A nanobody against the RNA-binding protein YhbY

The nanobody covers a patch of YhbY, a bacterial ribosome assembly protein, where two loops meet one face of a helix.

Target sequence: MLSGKRRAELRSEAHHLSSSVHVGHSGLTSALIKSLDDSIRTHELVKVQLGKQMEMTARDAAAALAKATRSNVVQVIGKTVTLYRENPELKKKRERKATQD

Starting nanobody: QVQLVETGGGLVQPGGSLRLSCTASGFDIIFVRMNWVRQAPGKGLEWLSGINGFNGKTSYADSVKGRFTISRDNAKNTLYLQMNSLQPDDTAVYFCAFGPLLGPGRPLGYLQYWGQGTQVTVSS

The predicted pose of the binder on its target:
């Protein structure tokens, strides 16, 4: 889905992020999906901390989170997953600001 | 609304087979861990088998390993339990239930939603 160049740019940006969404002991609840989707809609690039006692690989968990939120997996490091989904409204705002100069 | 509806129970002779179905609505089974649990008359709940909805990994209780097979059809949002070599001790109400995908893997204490159950009776 993402090009190799775009993925590399996003990984570079993600290096400076702290985890903003945590998967708790209750796992992938409807509330968690909604919270994650809201965060991705607002910030586009979101870092997720997975739980320690999860009976799933971090790679499979990343794929499940991405599918539930219709986002892309940018990277998986240990128990940390970075997701990305472009928001067309934020893209339009960026494009308008870029042309004002 | 989340709903689980079990079907396929009934009366069967010892040595016989039944296939149980559990149709889910209100959610997509790929985002949960689906399970079969039974309750025999006068006994507690017994976990039988589970399947991870996302990756399809299965597990079984020792009491049913080799006789029961869990499966699902994601397109139909339906869980199955094929039960072979049934004996009178398998007589119970059979429930489907699910718990969180990215939490602890099982057991009974983590099952959030339950169907109404279907009766299986194994008798001559």
């Amino acid at each position: 889905m993402l090009s190799g160049k775009r993925r590399a740019e996003l990984r570079s940006e993600a290096h400076h992020l702290s985890s903003s969404v945590h998967v708790g002991h209750s796992g992938l609840t409807s509330a968690l999906i909604k919270s994650l989707d809201d965060s991705i809609r607002t910030h586009e690039l979101v870092k997720v901390q997975l739980g320690k006692q999860m009976e799933m690989t971090a790679r499979d968990a990343a794929a499940a989170l991405a599918k539930a939120t219709r986002s892309n997996v940018v990277q998986v490091i240990g128990k940390t997953v970075t997701l990305y989904r472009e928001n067309p409204e934020l893209k339009k705002k960026r494009e308008r600001k870029a042309t004002q100069d | 609304q989340v709903q689980l509806v079990e079907t396929g129970g009934g009366l069967v002779q010892p040595g016989g087979s039944l296939r149980l179905s559990c149709t889910a609505s209100g959610f997509d089974i790929i985002f949960v861990r689906m399970n079969w649990v039974r309750q025999a008359p006068g006994k507690g709940l017994e976990w039988l088998s589970g399947i991870n909805g996302f990756n399809g990994k299965t597990s079984y209780a020792d009491s049913v390993k080799g006789r029961f097979t869990i499966s699902r059809d994601n397109a139909k949002n339906t869980l199955y339990l094929q039960m072979n070599s049934l004996q009178p001790d398998d007589t119970a109400v059979y429930f489907c239930a699910f718990g969180p995908l990215l939490g602890p893997g099982r057991p009974l204490g983590y099952l959030q939603y339950w169907g109404q159950g279907t009766q299986v009776t194994v008798s001559s």

Residues are numbered sequentially along each chain, without antibody conventions. On the target, the loops contribute H25 to T29 and M54 to M56, and the helix face runs from D60 to A68. The binder's CDR1 and CDR2 lie mainly against the helix, while CDR3 reaches the loops.

All structures and binding outcomes here are computed, not measured. Each mutant is made from, and compared with, the best design so far, called the reference. Mutations are always in the binder.

1. Q: What do G103L and P104G do in CDR3? A: The mutant scores far below the starting design, which stays the reference. Binder G103 skims both target loops and P104 rests on target H25, but the mutant has no reliable placement. Added bulk at 103 or the loss of proline's rigidity may upset the loop.

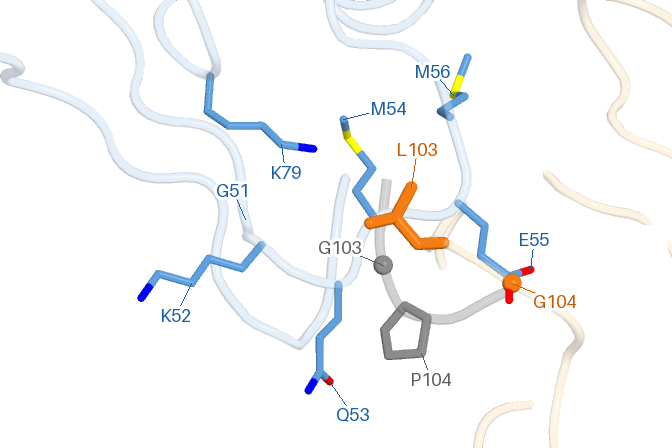
G103L and P104G laid onto the reference pose near target Q53, M54 and E55, with old side chains gray, new ones orange and target residues blue. These views use one predicted model apiece and draw its polar contacts as dashes; some don't hold up in repeat predictions, and the text doesn't count them.

2. Q: How do F31W in CDR1 and G105P in CDR3 fare? A: This mutant scores above the reference and replaces it. W31 meets target L28, K67 and A68, as phenylalanine did, while P105 packs against target E55, which glycine only grazed. Binder I30 and F54 lose touch with target K67. The new packing may help, but neither mutation is tested alone.

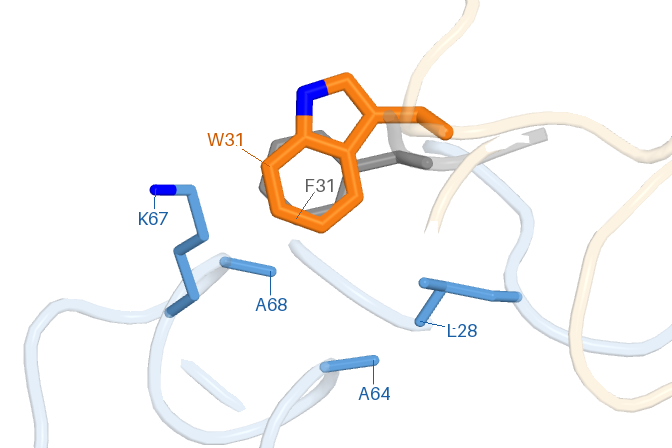
F31W beside target L28, A64, K67 and A68.

3. Q: What follows from W31F with N55T in CDR2? A: Binding is more likely, by the model, and both mutations carry forward. F31 keeps target K67 and A68 but not L28, and T55 packs against target D60 in place of asparagine's hydrogen bond. Binder I30 regains target K67, while binder L102 leaves target G27. The hydrogen bond appears dispensable.

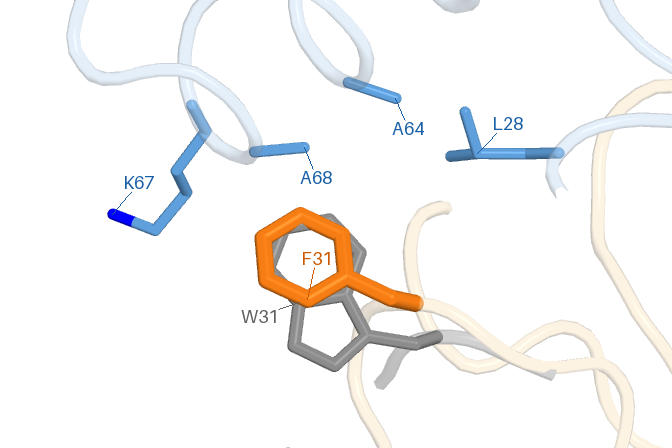
W31F beside target L28, A64, K67 and A68.

4. Q: What happens with L102G and P105G? A: The mutant scores about level with the reference, which stays. L102 fills a hydrophobic pocket of target V23, L28, M54, M56, A61 and L65; G102 instead forms a backbone-to-backbone hydrogen bond with target E55. G105 only brushes that glutamate, binder R33 loses its salt bridge to it, and binder F54 and L101 leave target M56. The new bond may offset these losses.

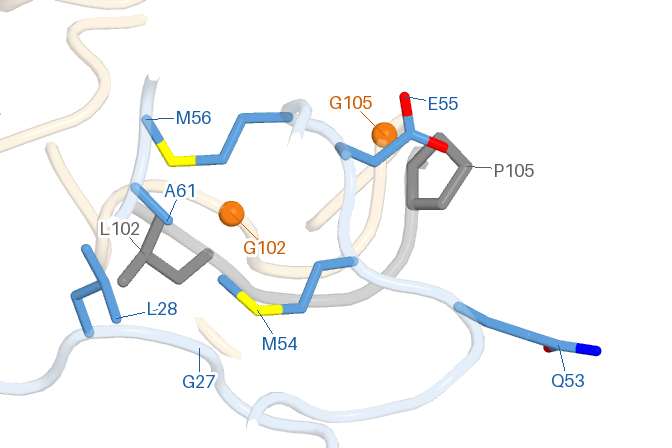
L102G and P105G near target L28, M54, E55 and M56.

5. Q: How does L102F with P105G compare? A: It scores below the reference and is dropped. F102 occupies much the same pocket, and binder G105 and R33 gain hydrogen bonds to target E55. However, binder L101 loses its backbone bond to target L28, and binder P104 leaves target H25. Only position 102 differs from mutant 4, suggesting that the rigid ring displaces neighboring parts of CDR3.

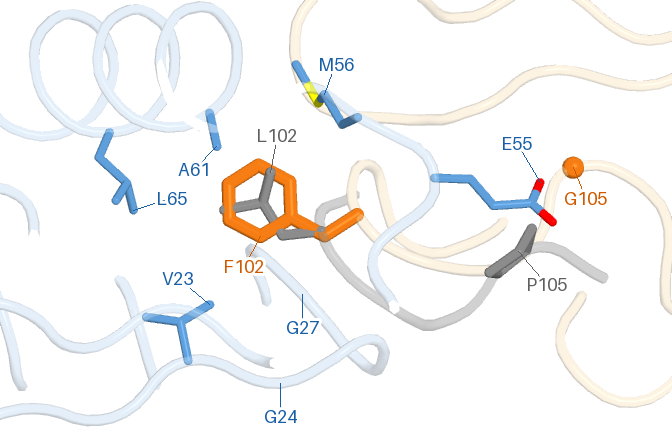
L102F and P105G near target V23, E55, M56 and L65.

6. Q: What about L102G, P105G and P107D together? A: The mutant scores above the reference and takes its place. The backbones of G102 and G105 both hydrogen-bond to target E55, replacing the leucine and proline packing, and binder R33 loses its salt bridge. Only P107D separates this from mutant 4, yet neither residue at 107 steadily touches the target. Its benefit may come through loop shape, since binder F54 and L101 now keep their hold on target M56.

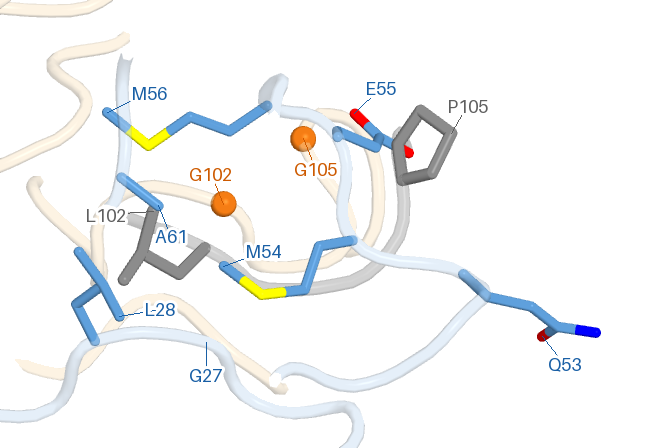
L102G and P105G near target G27, M54, E55 and M56.

7. Q: Where do G102I and P104Q leave the design? A: Far below the reference, which is kept. G102 bonds to the backbone of target E55 and P104 lies against target H25; the mutant's contacts cannot be trusted. Branched isoleucine may resist a backbone shape open to glycine, and glutamine lacks proline's constraint.

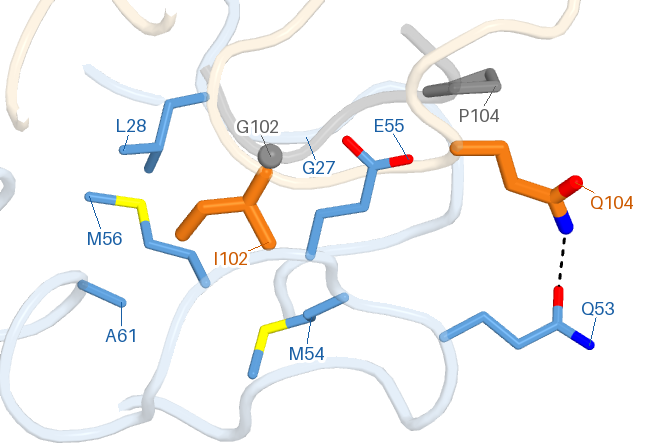
G102I and P104Q near target L28, M54, E55 and M56.

8. Q: What is the effect of T55S with Y110W in CDR3? A: By the model, this mutant is much less likely to bind. Serine, lacking threonine's methyl group, hardly reaches target D60. Y110 packs against target H25 and S26, whereas W110 keeps only the serine and hydrogen-bonds to its backbone. Binder P104 also leaves target H25, so lost packing may outweigh the added bond.

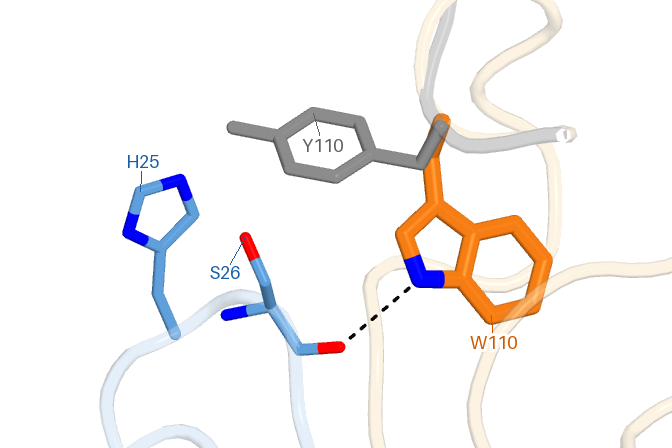
Y110W beside target H25 and S26.

9. Q: How do F31T and L101I perform? A: They score far below the reference. F31 lies on target K67 and A68, but the smaller, polar T31 makes no lasting contact. I101 retains the backbone bond to target L28 and packing on target M56, yet no longer packs against that leucine. Binder I30 and P100 lose target K67 and S26, respectively. Thinner hydrophobic coverage is a plausible cause.

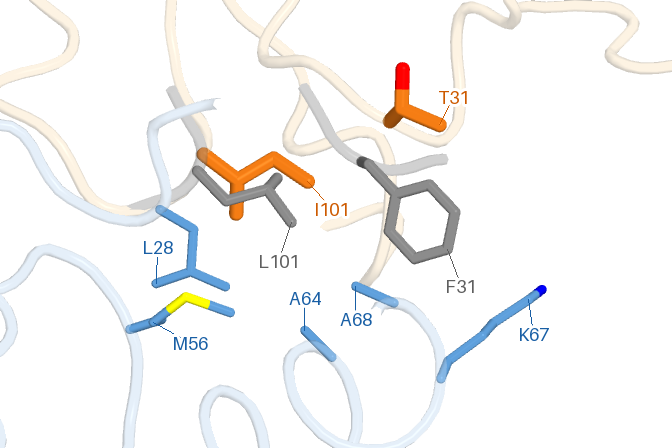
L101I and F31T near target L28, M56, K67 and A68.

10. Q: What comes of T55G, L101G and G103A? A: Modelled binding becomes far less likely, and no dependable pose emerges. The glycines remove side chains that pack on target D60, L28 and M56, while alanine adds a methyl where CDR3 passes close to the target loops. Any of these could contribute.

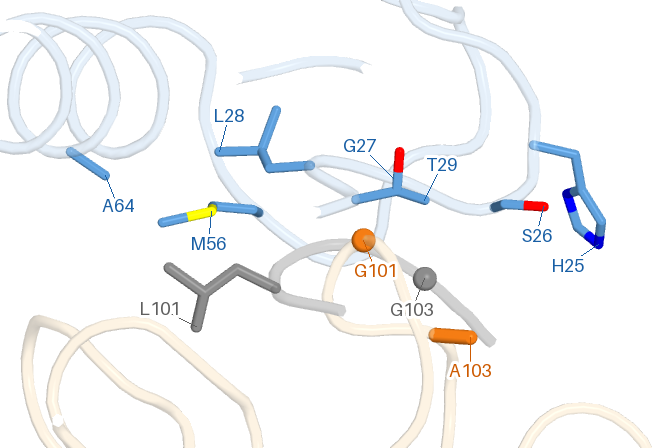
L101G and G103A laid onto the reference pose near target H25, G27, L28 and M56.

11. Q: How does the design respond to N52W, T55K and G102I? A: It scores far below the reference. Binder N52 in CDR2 only grazes target M56, while binder T55 and G102 engage target D60 and E55. Lysine could in principle pair with the aspartate, but the mutant's placement is too uncertain to tell. Three larger side chains may crowd the interface.

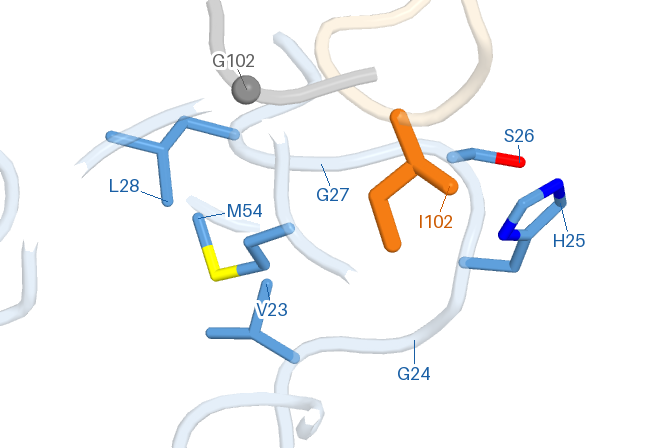
G102I laid onto the reference pose near target V23, G27, L28 and M54.

12. Q: What do F54M and G102A do? A: The model finds binding much less likely. Binder F54 spans target M56, A63, A64 and K67; methionine reaches only the last two. A102 packs on target M54 and M56 but lacks glycine's bond to target E55, and binder P100 leaves target S26. Both the broad ring and the backbone bond may matter.

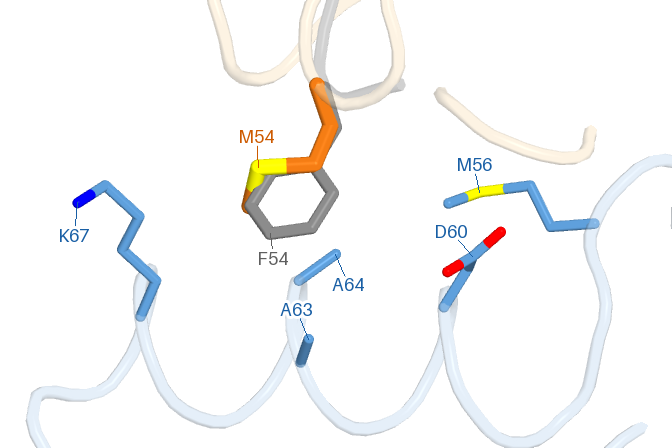
F54M beside target M56, A63, A64 and K67.

13. Q: How do L101F and G103D fare? A: This pair scores far below the reference, without a settled pose. L101 both packs on target L28 and bonds to its backbone, a fit that a ring might disturb. Aspartate at 103 could also bring an unwelcome negative charge near target E55.

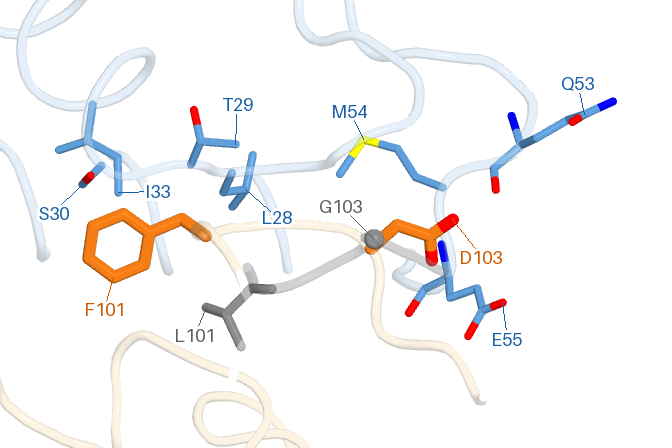
L101F and G103D laid onto the reference pose near target L28, T29, M54 and E55.

14. Q: What happens with F54G, L101I and G103F? A: The mutant is far less likely to bind, by the model, and cannot be placed reliably. It removes the ring covering the target helix, reshapes the side chain against target L28, and adds bulk beside the target loops. These effects cannot be separated.

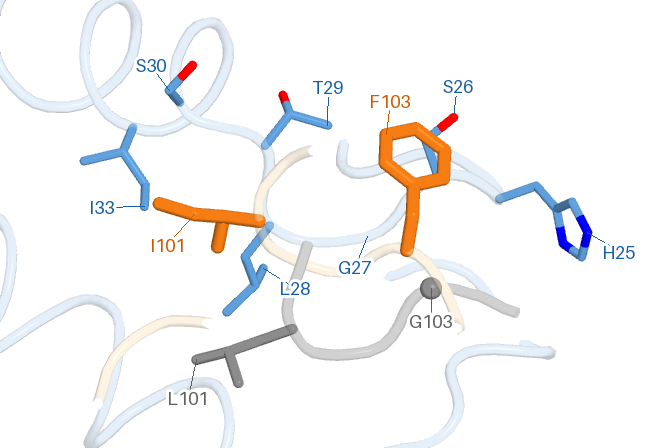
L101I and G103F laid onto the reference pose near target H25, S26, G27 and L28.

15. Q: What about F54V with G103H? A: The score falls far below the reference, and the new contacts are uncertain. Valine is hydrophobic but probably too short to match phenylalanine's reach from target M56 to K67. Histidine may not fit where G103 skims the target loops.

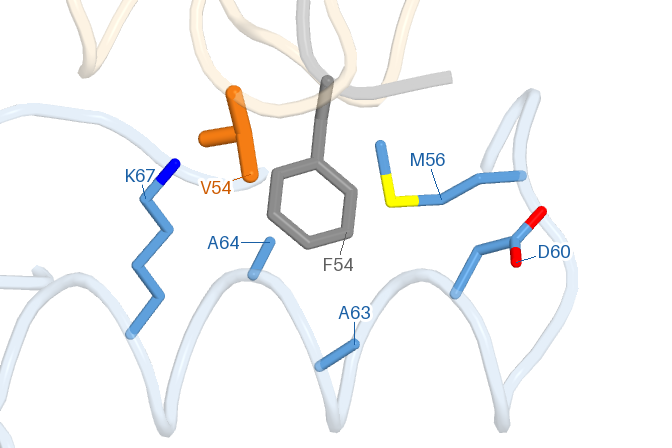
F54V beside target M56, A63, A64 and K67.

16. Q: What results from L101S, G102F and G103Y? A: Binding is predicted to be much less likely, with no trustworthy pose to explain why. Serine removes the hydrophobic side chain that meets target L28 and M56. Two aromatic residues in place of glycines may also keep CDR3 from following the backbone of target E55.

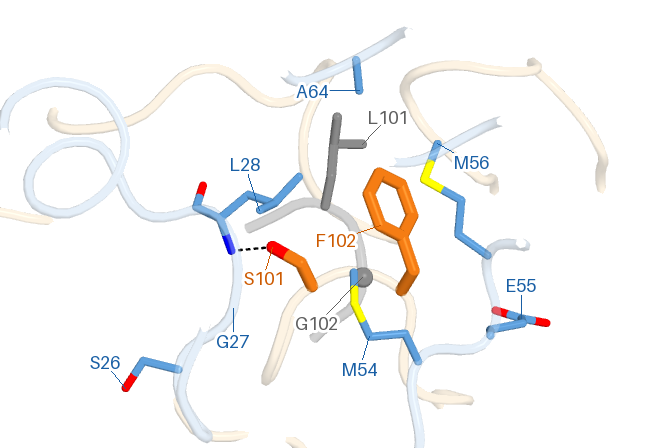
G102F and L101S near target L28, M54, E55 and M56.

17. Q: How do I30Q, G102R and Y110S compare? A: Together they score far below the reference and yield no clear placement. In the reference, these positions meet target K67, E55, and H25 with S26, respectively. Arginine's charge might suit the glutamate, but the existing bond uses backbone atoms, and serine is unlikely to replace tyrosine's packing.

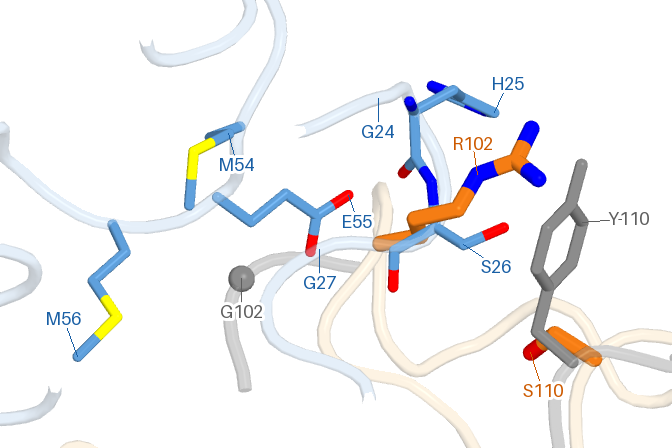
G102R and Y110S laid onto the reference pose near target H25, S26 and E55.

18. Q: What follows from T55N, G102L and G103A? A: The mutant scores far below the reference. N55 hydrogen-bonds to target D60, and L102 refills the pocket but gives up the backbone bond to target E55. A103, like glycine, only brushes the loops, and binder P100 leaves target S26. Earlier references carry L102, so these contacts do not fully explain the drop; alanine may strain the loop.

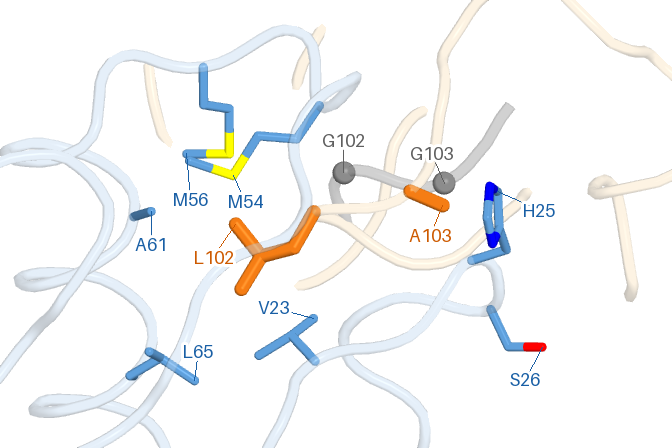
G102L and G103A near target V23, H25, M54, M56 and L65.

19. Q: What do T55N and G102F do? A: By the model, binding is far less likely. N55 trades packing for a hydrogen bond to target D60, and F102 fills the pocket while keeping the bond to target E55. Binder F31 and R33 gain contacts with target L28 and E55. However, binder L101 loses its backbone bond to target L28, and binder P100 and Y110 lose target T29 and S26. As in mutant 5, the ring may pry CDR3 from that loop.

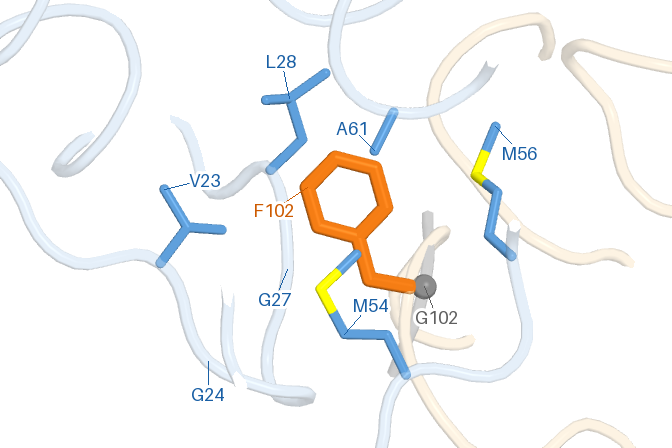
G102F near target V23, L28, M54, M56 and A61.

The best design is mutant 6, which scores far above the start and has a confidently predicted interface. Its net mutations are N55T, L102G and P107D.

Final sequence: QVQLVETGGGLVQPGGSLRLSCTASGFDIIFVRMNWVRQAPGKGLEWLSGINGFTGKTSYADSVKGRFTISRDNAKNTLYLQMNSLQPDDTAVYFCAFGPLGGPGRDLGYLQYWGQGTQVTVSS

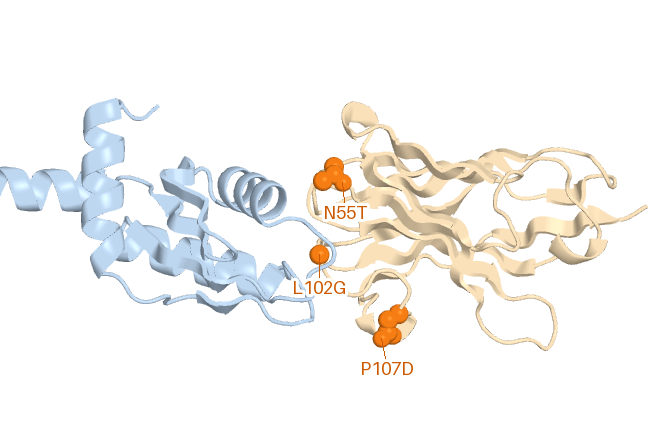
The final complex, with the target pale blue, the binder pale orange and side chains that differ from the start as orange spheres.

Against the target helix, the predictions favor hydrophobic cover from binder I30, F31 and F54, with tryptophan also tolerated at 31, and binder T55 resting on target D60. Along the target loop from H25 to T29, they favor packing by binder P100, P104 and Y110, and a leucine at 101 that both packs on and backbone-bonds to target L28.

At target E55, they favor backbone hydrogen bonds from binder glycines 102 and 105, apparently helped indirectly by aspartate at 107. Leucine at 102 is workable in some backgrounds, but filling that pocket is not required. Although the evidence comes mostly from combined mutations, the predictions argue against any side chain at 103, phenylalanine at 102, losing the rings at 31 and 54, and gaining a contact at the expense of those with target H25 and L28.